Target, a DUF961 family protein from Listeria: MEKIALKASEMNLVFGGKDESKDVYAGYGRARQLTHRYIRAFGADFPSGADILIPASAGEKELKYKTKIRLVNPYAVPATRRIDSNNALVDWTIHVDDVIPF

Starting nanobody: QVQLQESGGGLVQAGGSLRLSCAASRSILSIYMMNWYRQPPGMQRELVATIFVGDLTWYADSVKGRFTISRDRARNTVYLQMNSLKPEDTGVYYCNAQRKIGPGSGTLAYWGQGTQVTVSS

Here is the predicted structure of the unmutated complex.
Amino acid sequence: MEKIALKASEMNLVFGGKDESKDVYAGYGRARQLTHRYIRAFGADFPSGADILIPASAGEKELKYKTKIRLVNPYAVPATRRIDSNNALVDWTIHVDDVIPF
Amino acid sequence: QVQLQESGGGLVQAGGSLRLSCAASRSILSIYMMNWYRQPPGMQRELVATIFVGDLTWYADSVKGRFTISRDRARNTVYLQMNSLKPEDTGVYYCNAQRKIGPGSGTLAYWGQGTQVTVSS
Repeated sequence: MEKIALKASEMNLVFGGKDESKDVYAGYGRARQLTHRYIRAFGADFPSGADILIPASAGEKELKYKTKIRLVNPYAVPATRRIDSNNALVDWTIHVDDVIPF
Repeated sequence: QVQLQESGGGLVQAGGSLRLSCAASRSILSIYMMNWYRQPPGMQRELVATIFVGDLTWYADSVKGRFTISRDRARNTVYLQMNSLKPEDTGVYYCNAQRKIGPGSGTLAYWGQGTQVTVSS
């Protein structure tokens, strides 16, 4: 499935919270390293919420609930997840270079 | 269940225009995004244009500035206006819907049967 580059200027998003259980790591055991931080955002195109992954190199963000945010270089990435042998869902995640409050 | 029916394909000379329609069965309120794909002769299916539930749009580089995706919510129909058509736009065009099943992030995909577009030089 195709990655979809999004136009940041056309997205109207507000911060909806963190969920550290969805942060992404690489490596093993104590060598495991945080690679991406997860946040949730809400907007007209994402009424159930947008799942956003931010590179750890962009730093930790201090965001308040409902703060307006702008995404840097956003693109939507689909991933197929099987429910059983005959059924699958597509999970959508937005990858960004950074998130900026404004 | 969502059923999708494409229409509006045909034979057109290079430089011409066509408007494709994709009529969805009655319930599209849970549609997360609607897509147009195309399959050129002997090639893999490729994504051409996307419209999200809030009208955010995306286009493949090969069609930017020539194609416009739009929606009529009252008619449960999505359109692809194709202008300045080129022979390389030839292919079967498929409508695709990504329907949100519940409060999670997952979607279920539905496909139309396709409509042929042929652009002669």

The nanobody's CDR2 lies against the target's N-terminal stretch and its D45–P47 loop. CDR3 runs along the target strand carrying L89, V90 and W92, and CDR1 also reaches W92. All structures and binding effects here come from computer prediction, with no laboratory test behind them. Numbering is sequential along each chain. Each mutant is built on, and compared with, the best design so far, called the template.

## Mutant 1: G54H, W58Q, Q98L

In CDR2, G54 makes a backbone hydrogen bond to target D45, while W58 packs on target I4 and A5 and hydrogen-bonds to the A5 backbone. Q98, in CDR3, rests on target W92. Replacing them with H, Q and L likely disfavors complex formation, and the template stays. The model finds no reliable placement for the mutant. Losing the ring at 58 or crowding position 54 could each be responsible.

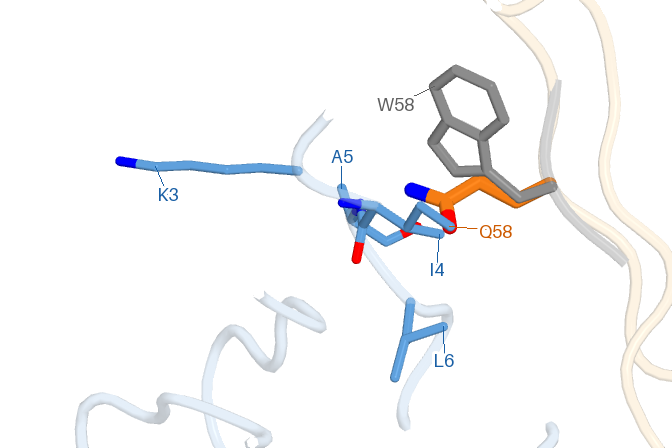
W58Q overlaid on the template's pose near target K3, I4, A5 and L6, with the old side chain gray, the new one orange and target residues blue. Dashes in these pictures mark polar contacts in a single prediction; only those that persist from model to model count as bonds in the text.

## Mutant 2: V53W, L56G

V53 packs on the target's D45 and P47. Its CDR2 neighbor L56 covers target E10, M11 and D45, and bonds to D45 through its backbone. The predicted effect of V53W with L56G on binding is unfavorable, so neither is kept. The docking becomes uncertain. Glycine removes a hydrophobic cover and tryptophan may be too bulky, but the two effects cannot be separated.

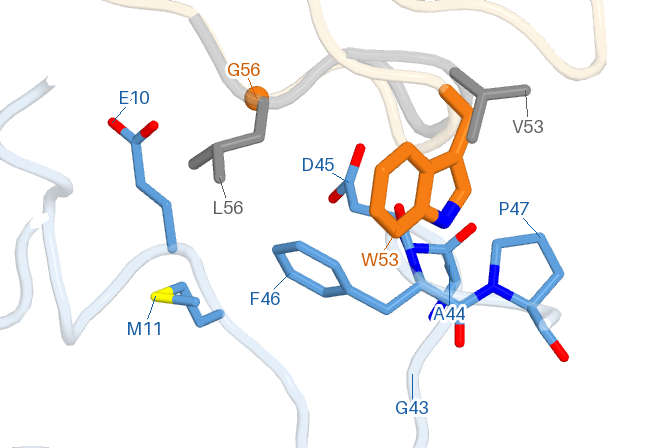
L56G and V53W overlaid on the template's pose near target E10, M11, D45 and P47.

## Mutant 3: Y32L

Y32, in CDR1, packs against the target aromatics F46 and W92. Modelled engagement of the target by the Y32L variant wanes, and tyrosine stays. No dependable pose emerges. In this template, the interface may rely on the ring's reach, which leucine lacks.

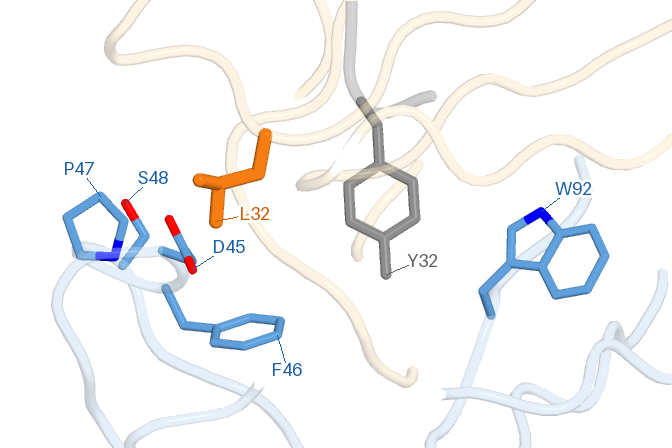
Y32L beside target D45, F46, P47 and W92.

## Mutant 4: M33L, Q98H, G106R

M33 in CDR1 and Q98 in CDR3 both rest on target W92, while G106 only grazes target L89, V90 and D91. For the variant with M33L, Q98H and G106R, the predicted strength of binding grows, and it becomes the template.

L33 still packs on W92, and H98 extends its contacts to target M1 and V90. R106 lies on L89 and forms a salt bridge with D91, despite the like charge of target R81 nearby. The binder's S105 and A109 gain backbone hydrogen bonds with target W92 and A88, although T107 loses a bond to the V90 backbone. Closer pairing of CDR3 with this strand plausibly helps, but no single replacement can take the credit.

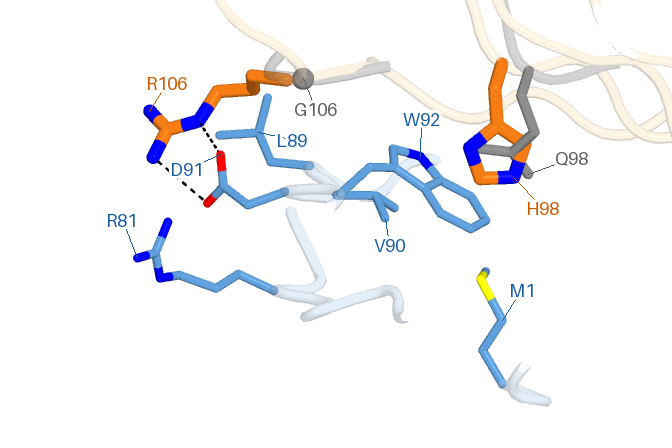
Q98H and G106R with target M1, R81, L89, V90, D91 and W92.

## Mutant 5: Y32W, D55K, T107E

Y32 touches target F46 and W92, and D55 bonds through its backbone to target D45. T107, in CDR3, pairs backbones with target V90 and both packs on and hydrogen-bonds to W92. Placed in the template, Y32W, D55K and T107E shift predicted binding sharply for the worse and are dropped. The complex has no trustworthy geometry. One possibility is that a long, charged glutamate suits the spot beside W92 poorly.

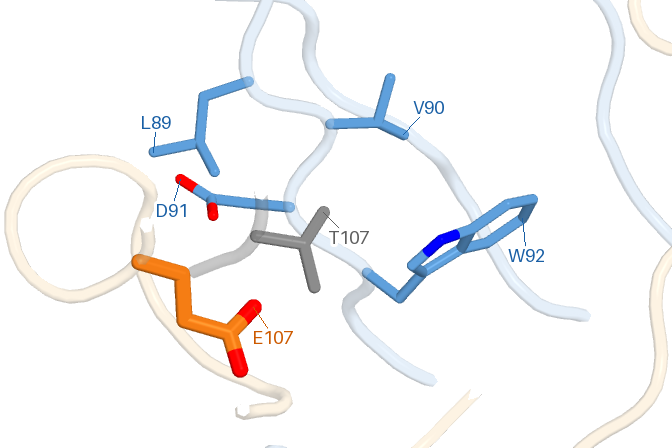
T107E beside target L89, V90, D91 and W92.

## Mutant 6: P103W, S105A, L108F

In CDR3, P103 brushes target S48, and L108 lightly meets target I83 and N87–L89. S105 hydrogen-bonds to target D51, and packs and pairs backbones with W92. The combination of P103W, S105A and L108F likely disfavors complex formation, leaving the template in place.

W103 adds no real contact, while F108 packs on I83 and N87. A105 keeps the W92 contacts but has no hydroxyl for D51, and framework L47 leaves target E2. These losses may outweigh the new packing.

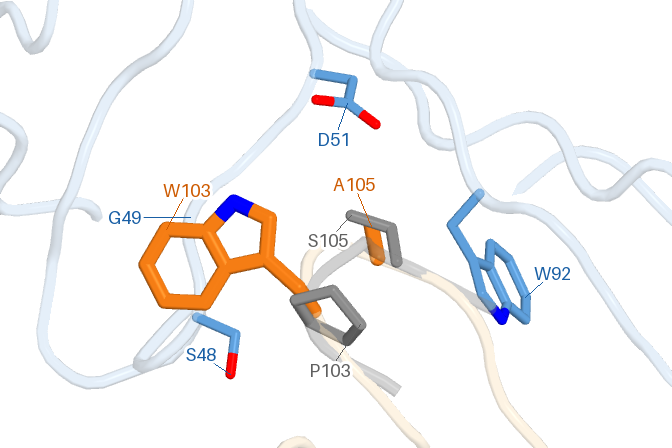
S105A and P103W near target S48, G49, D51 and W92.

## Mutant 7: S105T

Here only S105, with its bonds to target D51 and W92, is replaced. The computed effect of S105T on binding is unfavorable, so serine stays. Threonine keeps a bond to D51 and adds packing on target A50 and D51. It still bonds to the W92 backbone, but the backbone-to-backbone pairing is gone. Branching may disturb the local fit, a cost that extra contact does not repay.

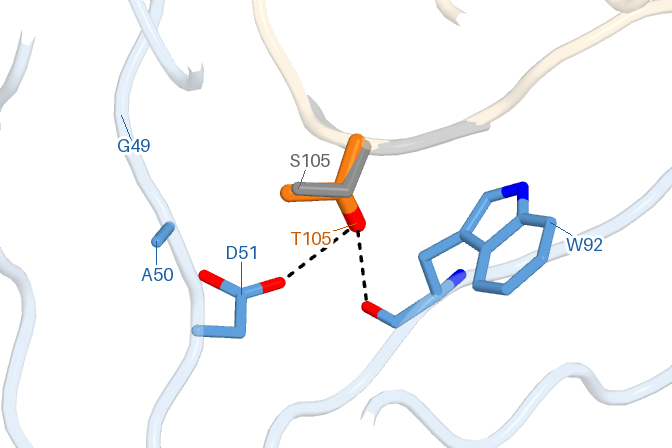
S105T among target G49, A50, D51 and W92.

## Mutant 8: F52M

F52, in CDR2, packs on the target's I4, L6 and D45. Predicted engagement by the F52M variant wanes greatly, and the template is unchanged. Methionine holds only L6, and the binder's Y32 loses target F46. A flexible chain seems unable to fill this largely hydrophobic space as a flat ring does.

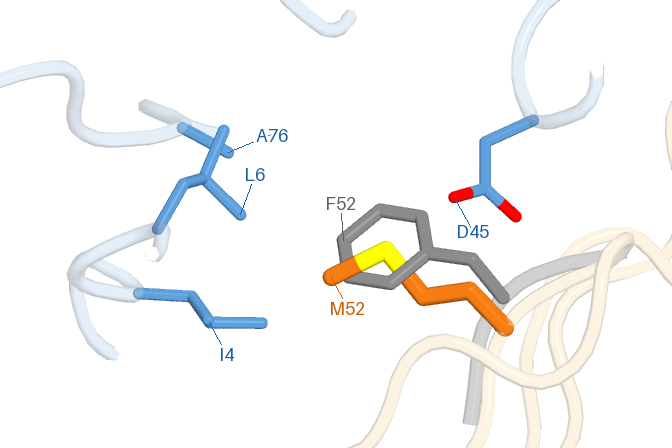
F52M with target I4, L6, D45 and A76.

## Mutant 9: Y110F

Y110, late in CDR3, makes only glancing contact with target N86 and N87. For the Y110F variant, the predicted strength of binding persists at about the same level, and the template stays. Phenylalanine is equally peripheral, and the binder's R106 slips off target L89 at no evident cost. The hydroxyl appears to contribute little.

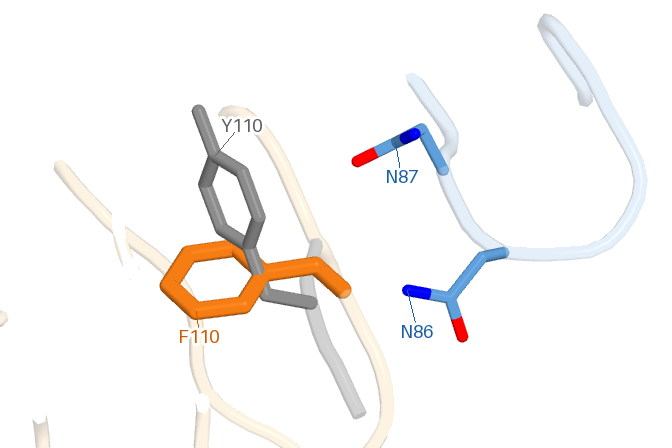
Y110F near target N86 and N87.

## Mutant 10: W58F, I101L, Y110L

W58 lies on target I4 and A5. In CDR3, I101 skims target L89, and Y110 skims N86 and N87. Introducing W58F, I101L and Y110L shifts modelled binding very unfavorably, and none is retained. The mutant cannot be positioned with confidence. W58 has the firmest contacts, but the cause is unresolved, since lightly touching residues can still shape a loop.

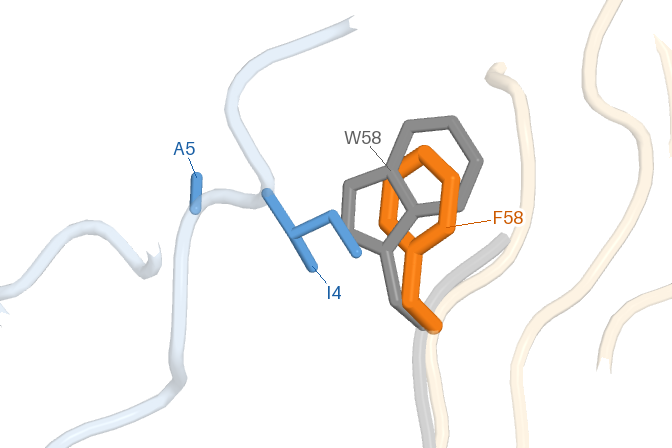
W58F overlaid on the template's pose beside target I4 and A5.

## Mutant 11: F52W

F52 again starts against target I4, L6 and D45. F52W likely favors complex formation, and this mutant becomes the template. Tryptophan keeps I4 and L6 and, while giving up D45, reaches target F46, A76 and W92. Its broader ring probably fills the hydrophobic space between the target's N-terminal stretch and its aromatics more completely.

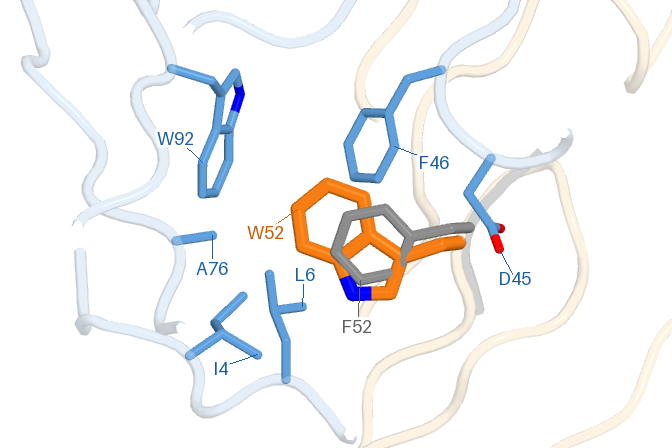
F52W among target I4, L6, D45, F46, A76 and W92.

## Mutant 12: G54T, P103N

G54 bonds through its backbone to target D45, and P103 sits loosely by target R40 and S48. The predicted effect of G54T with P103N on binding is strongly unfavorable, so both are discarded.

T54 packs on and hydrogen-bonds to D45, N103 makes a backbone bond to S48, and Y110 settles on target N87. However, Y32 loses target W92, W52 loses F46 and V53 loses D45. A side chain at 54, or a looser CDR3 without proline, may displace this central packing.

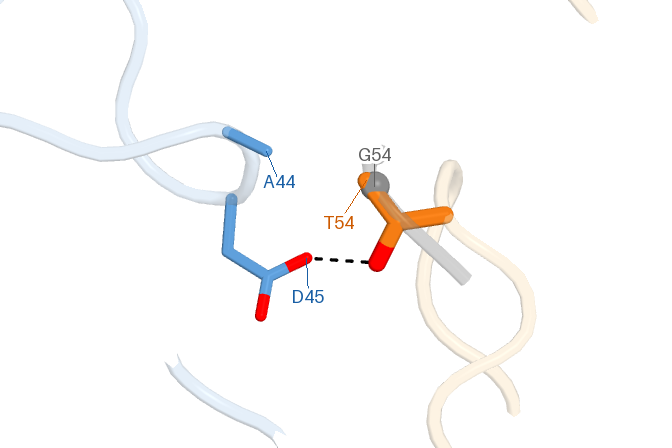
G54T beside target A44 and D45.

## Mutant 13: L56Y, N96F

L56 covers target E10, M11 and D45, while N96, at the base of CDR3, hardly reaches target M1. With L56Y and N96F, computed engagement of the target falls steeply, and the template stands.

Y56 packs on target L6 and E10 and bonds to the K7 backbone, but leaves M11 and D45. F96 finds no consistent partner. Although Y110 gains target N87, Y32 loses F46 and W92, and W52 loses F46. Either added ring could be pushing the binder off these aromatics.

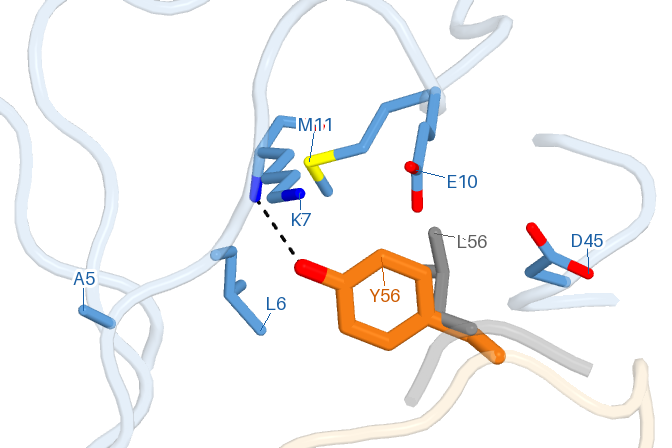
L56Y with target L6, K7, E10, M11 and D45.

## Mutant 14: Y32L, W58Y

Y32 packs on target F46 and W92, and W58 on target I4 and A5. For the variant with Y32L and W58Y, the predicted strength of binding grows, making it the template.

Y58 keeps the I4 and A5 packing, while L32 only brushes target D45, P47 and W92. In CDR3, G104 gains a backbone pairing with target S48, and S105 loses its bond to D51. Y32L alone was unfavorable in mutant 3, so its effect may depend on context, with W52 perhaps now covering F46 in its place. Neither replacement is isolated here.

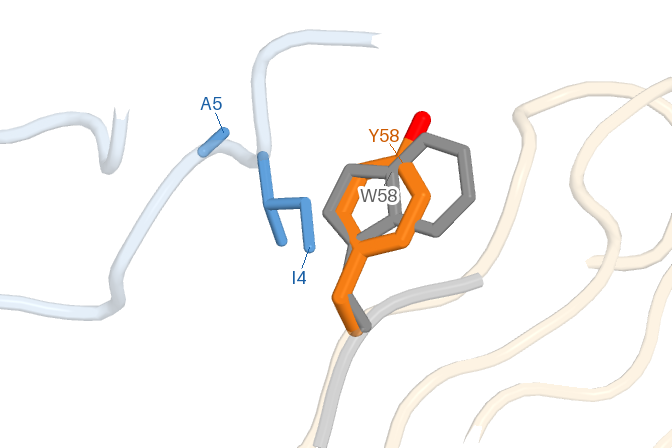
W58Y against target I4 and A5.

## Mutant 15: W52M

W52 now packs on target L6, D45, F46 and A76. Placed in the template, W52M shifts predicted binding markedly for the worse, so tryptophan stays. Methionine retains only D45 and F46. Although L32 gains target P47, L56 comes off D45, H98 loses a hydrogen bond to W92, and G104 loses its pairing with S48. As in mutant 8, a ring at 52 appears to steady the wider interface.

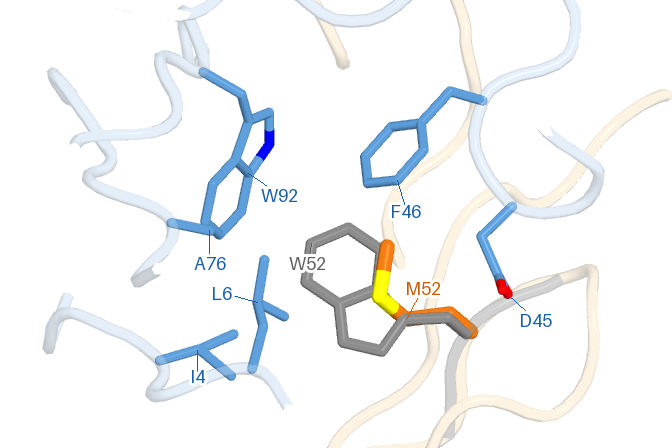
W52M among target I4, L6, D45, F46, A76 and W92.

## Mutant 16: L32Y, R106G

L32 lightly touches target D45, P47 and W92, and R106 forms a salt bridge with target D91 close to R81. Restoring the starting residues with L32Y and R106G likely disfavors complex formation, and the template is kept.

Y32 regains F46 and W92, T50 and W52 pick up target I4, and T107 bonds again to the V90 backbone. The salt bridge disappears, however, as do the bonds from T57 to target K7, G104 to S48 and S105 to G49. Losing the charge pair is a plausible cause, though position 32 may share responsibility.

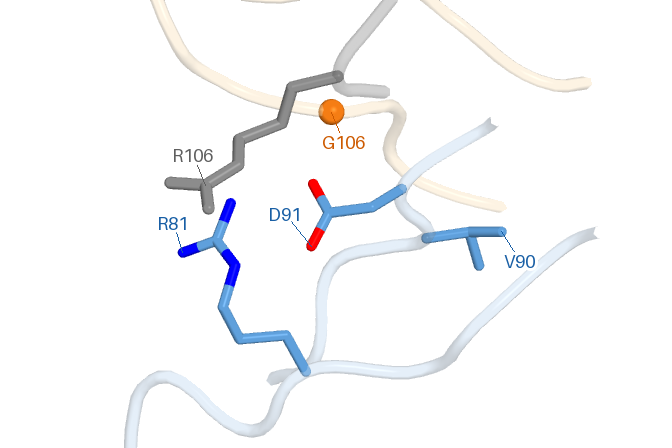
R106G near target R81, V90 and D91.

## The final design

The best design overall is mutant 14, which carries Y32L, M33L, F52W, W58Y, Q98H and G106R. Its interface is modelled with confidence, and it is predicted to bind far better than the starting nanobody.

Final sequence: QVQLQESGGGLVQAGGSLRLSCAASRSILSILLMNWYRQPPGMQRELVATIWVGDLTYYADSVKGRFTISRDRARNTVYLQMNSLKPEDTGVYYCNAHRKIGPGSRTLAYWGQGTQVTVSS

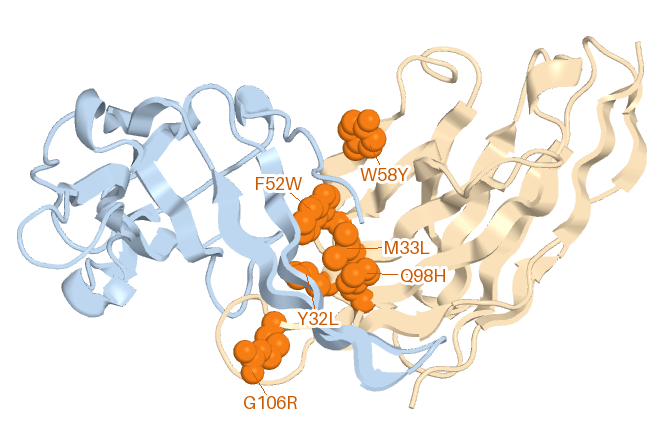
The whole final complex, with the target pale blue, the binder pale orange and side chains that differ from the start as orange spheres.

## What this target wants

The predictions most clearly favor a large aromatic at binder position 52, against target L6, F46 and A76. Tryptophan outperforms phenylalanine, and methionine does much worse than either. Around it, they favor keeping V53, G54 and L56, with the CDR2 backbone bonded to target D45. Position 58 carries a ring over target I4 and A5, tyrosine in the best design, although not every mutant with an aromatic there fares well.

CDR3 is favored when its backbone pairs with target A88, V90 and W92. Serine is preferred to threonine at 105. The best design also surrounds W92 with L33, H98 and T107 and offers R106 to target D91, though these were only tested in combinations. Position 32 depends on context, and the hydroxyl at 110 seems dispensable.

The predictions argue against losing the ring at 52, branching at 105 and, more tentatively, added bulk at 53, 54 or 56. New peripheral contacts do not appear to compensate when the binder's overall hold on target F46 and W92 loosens.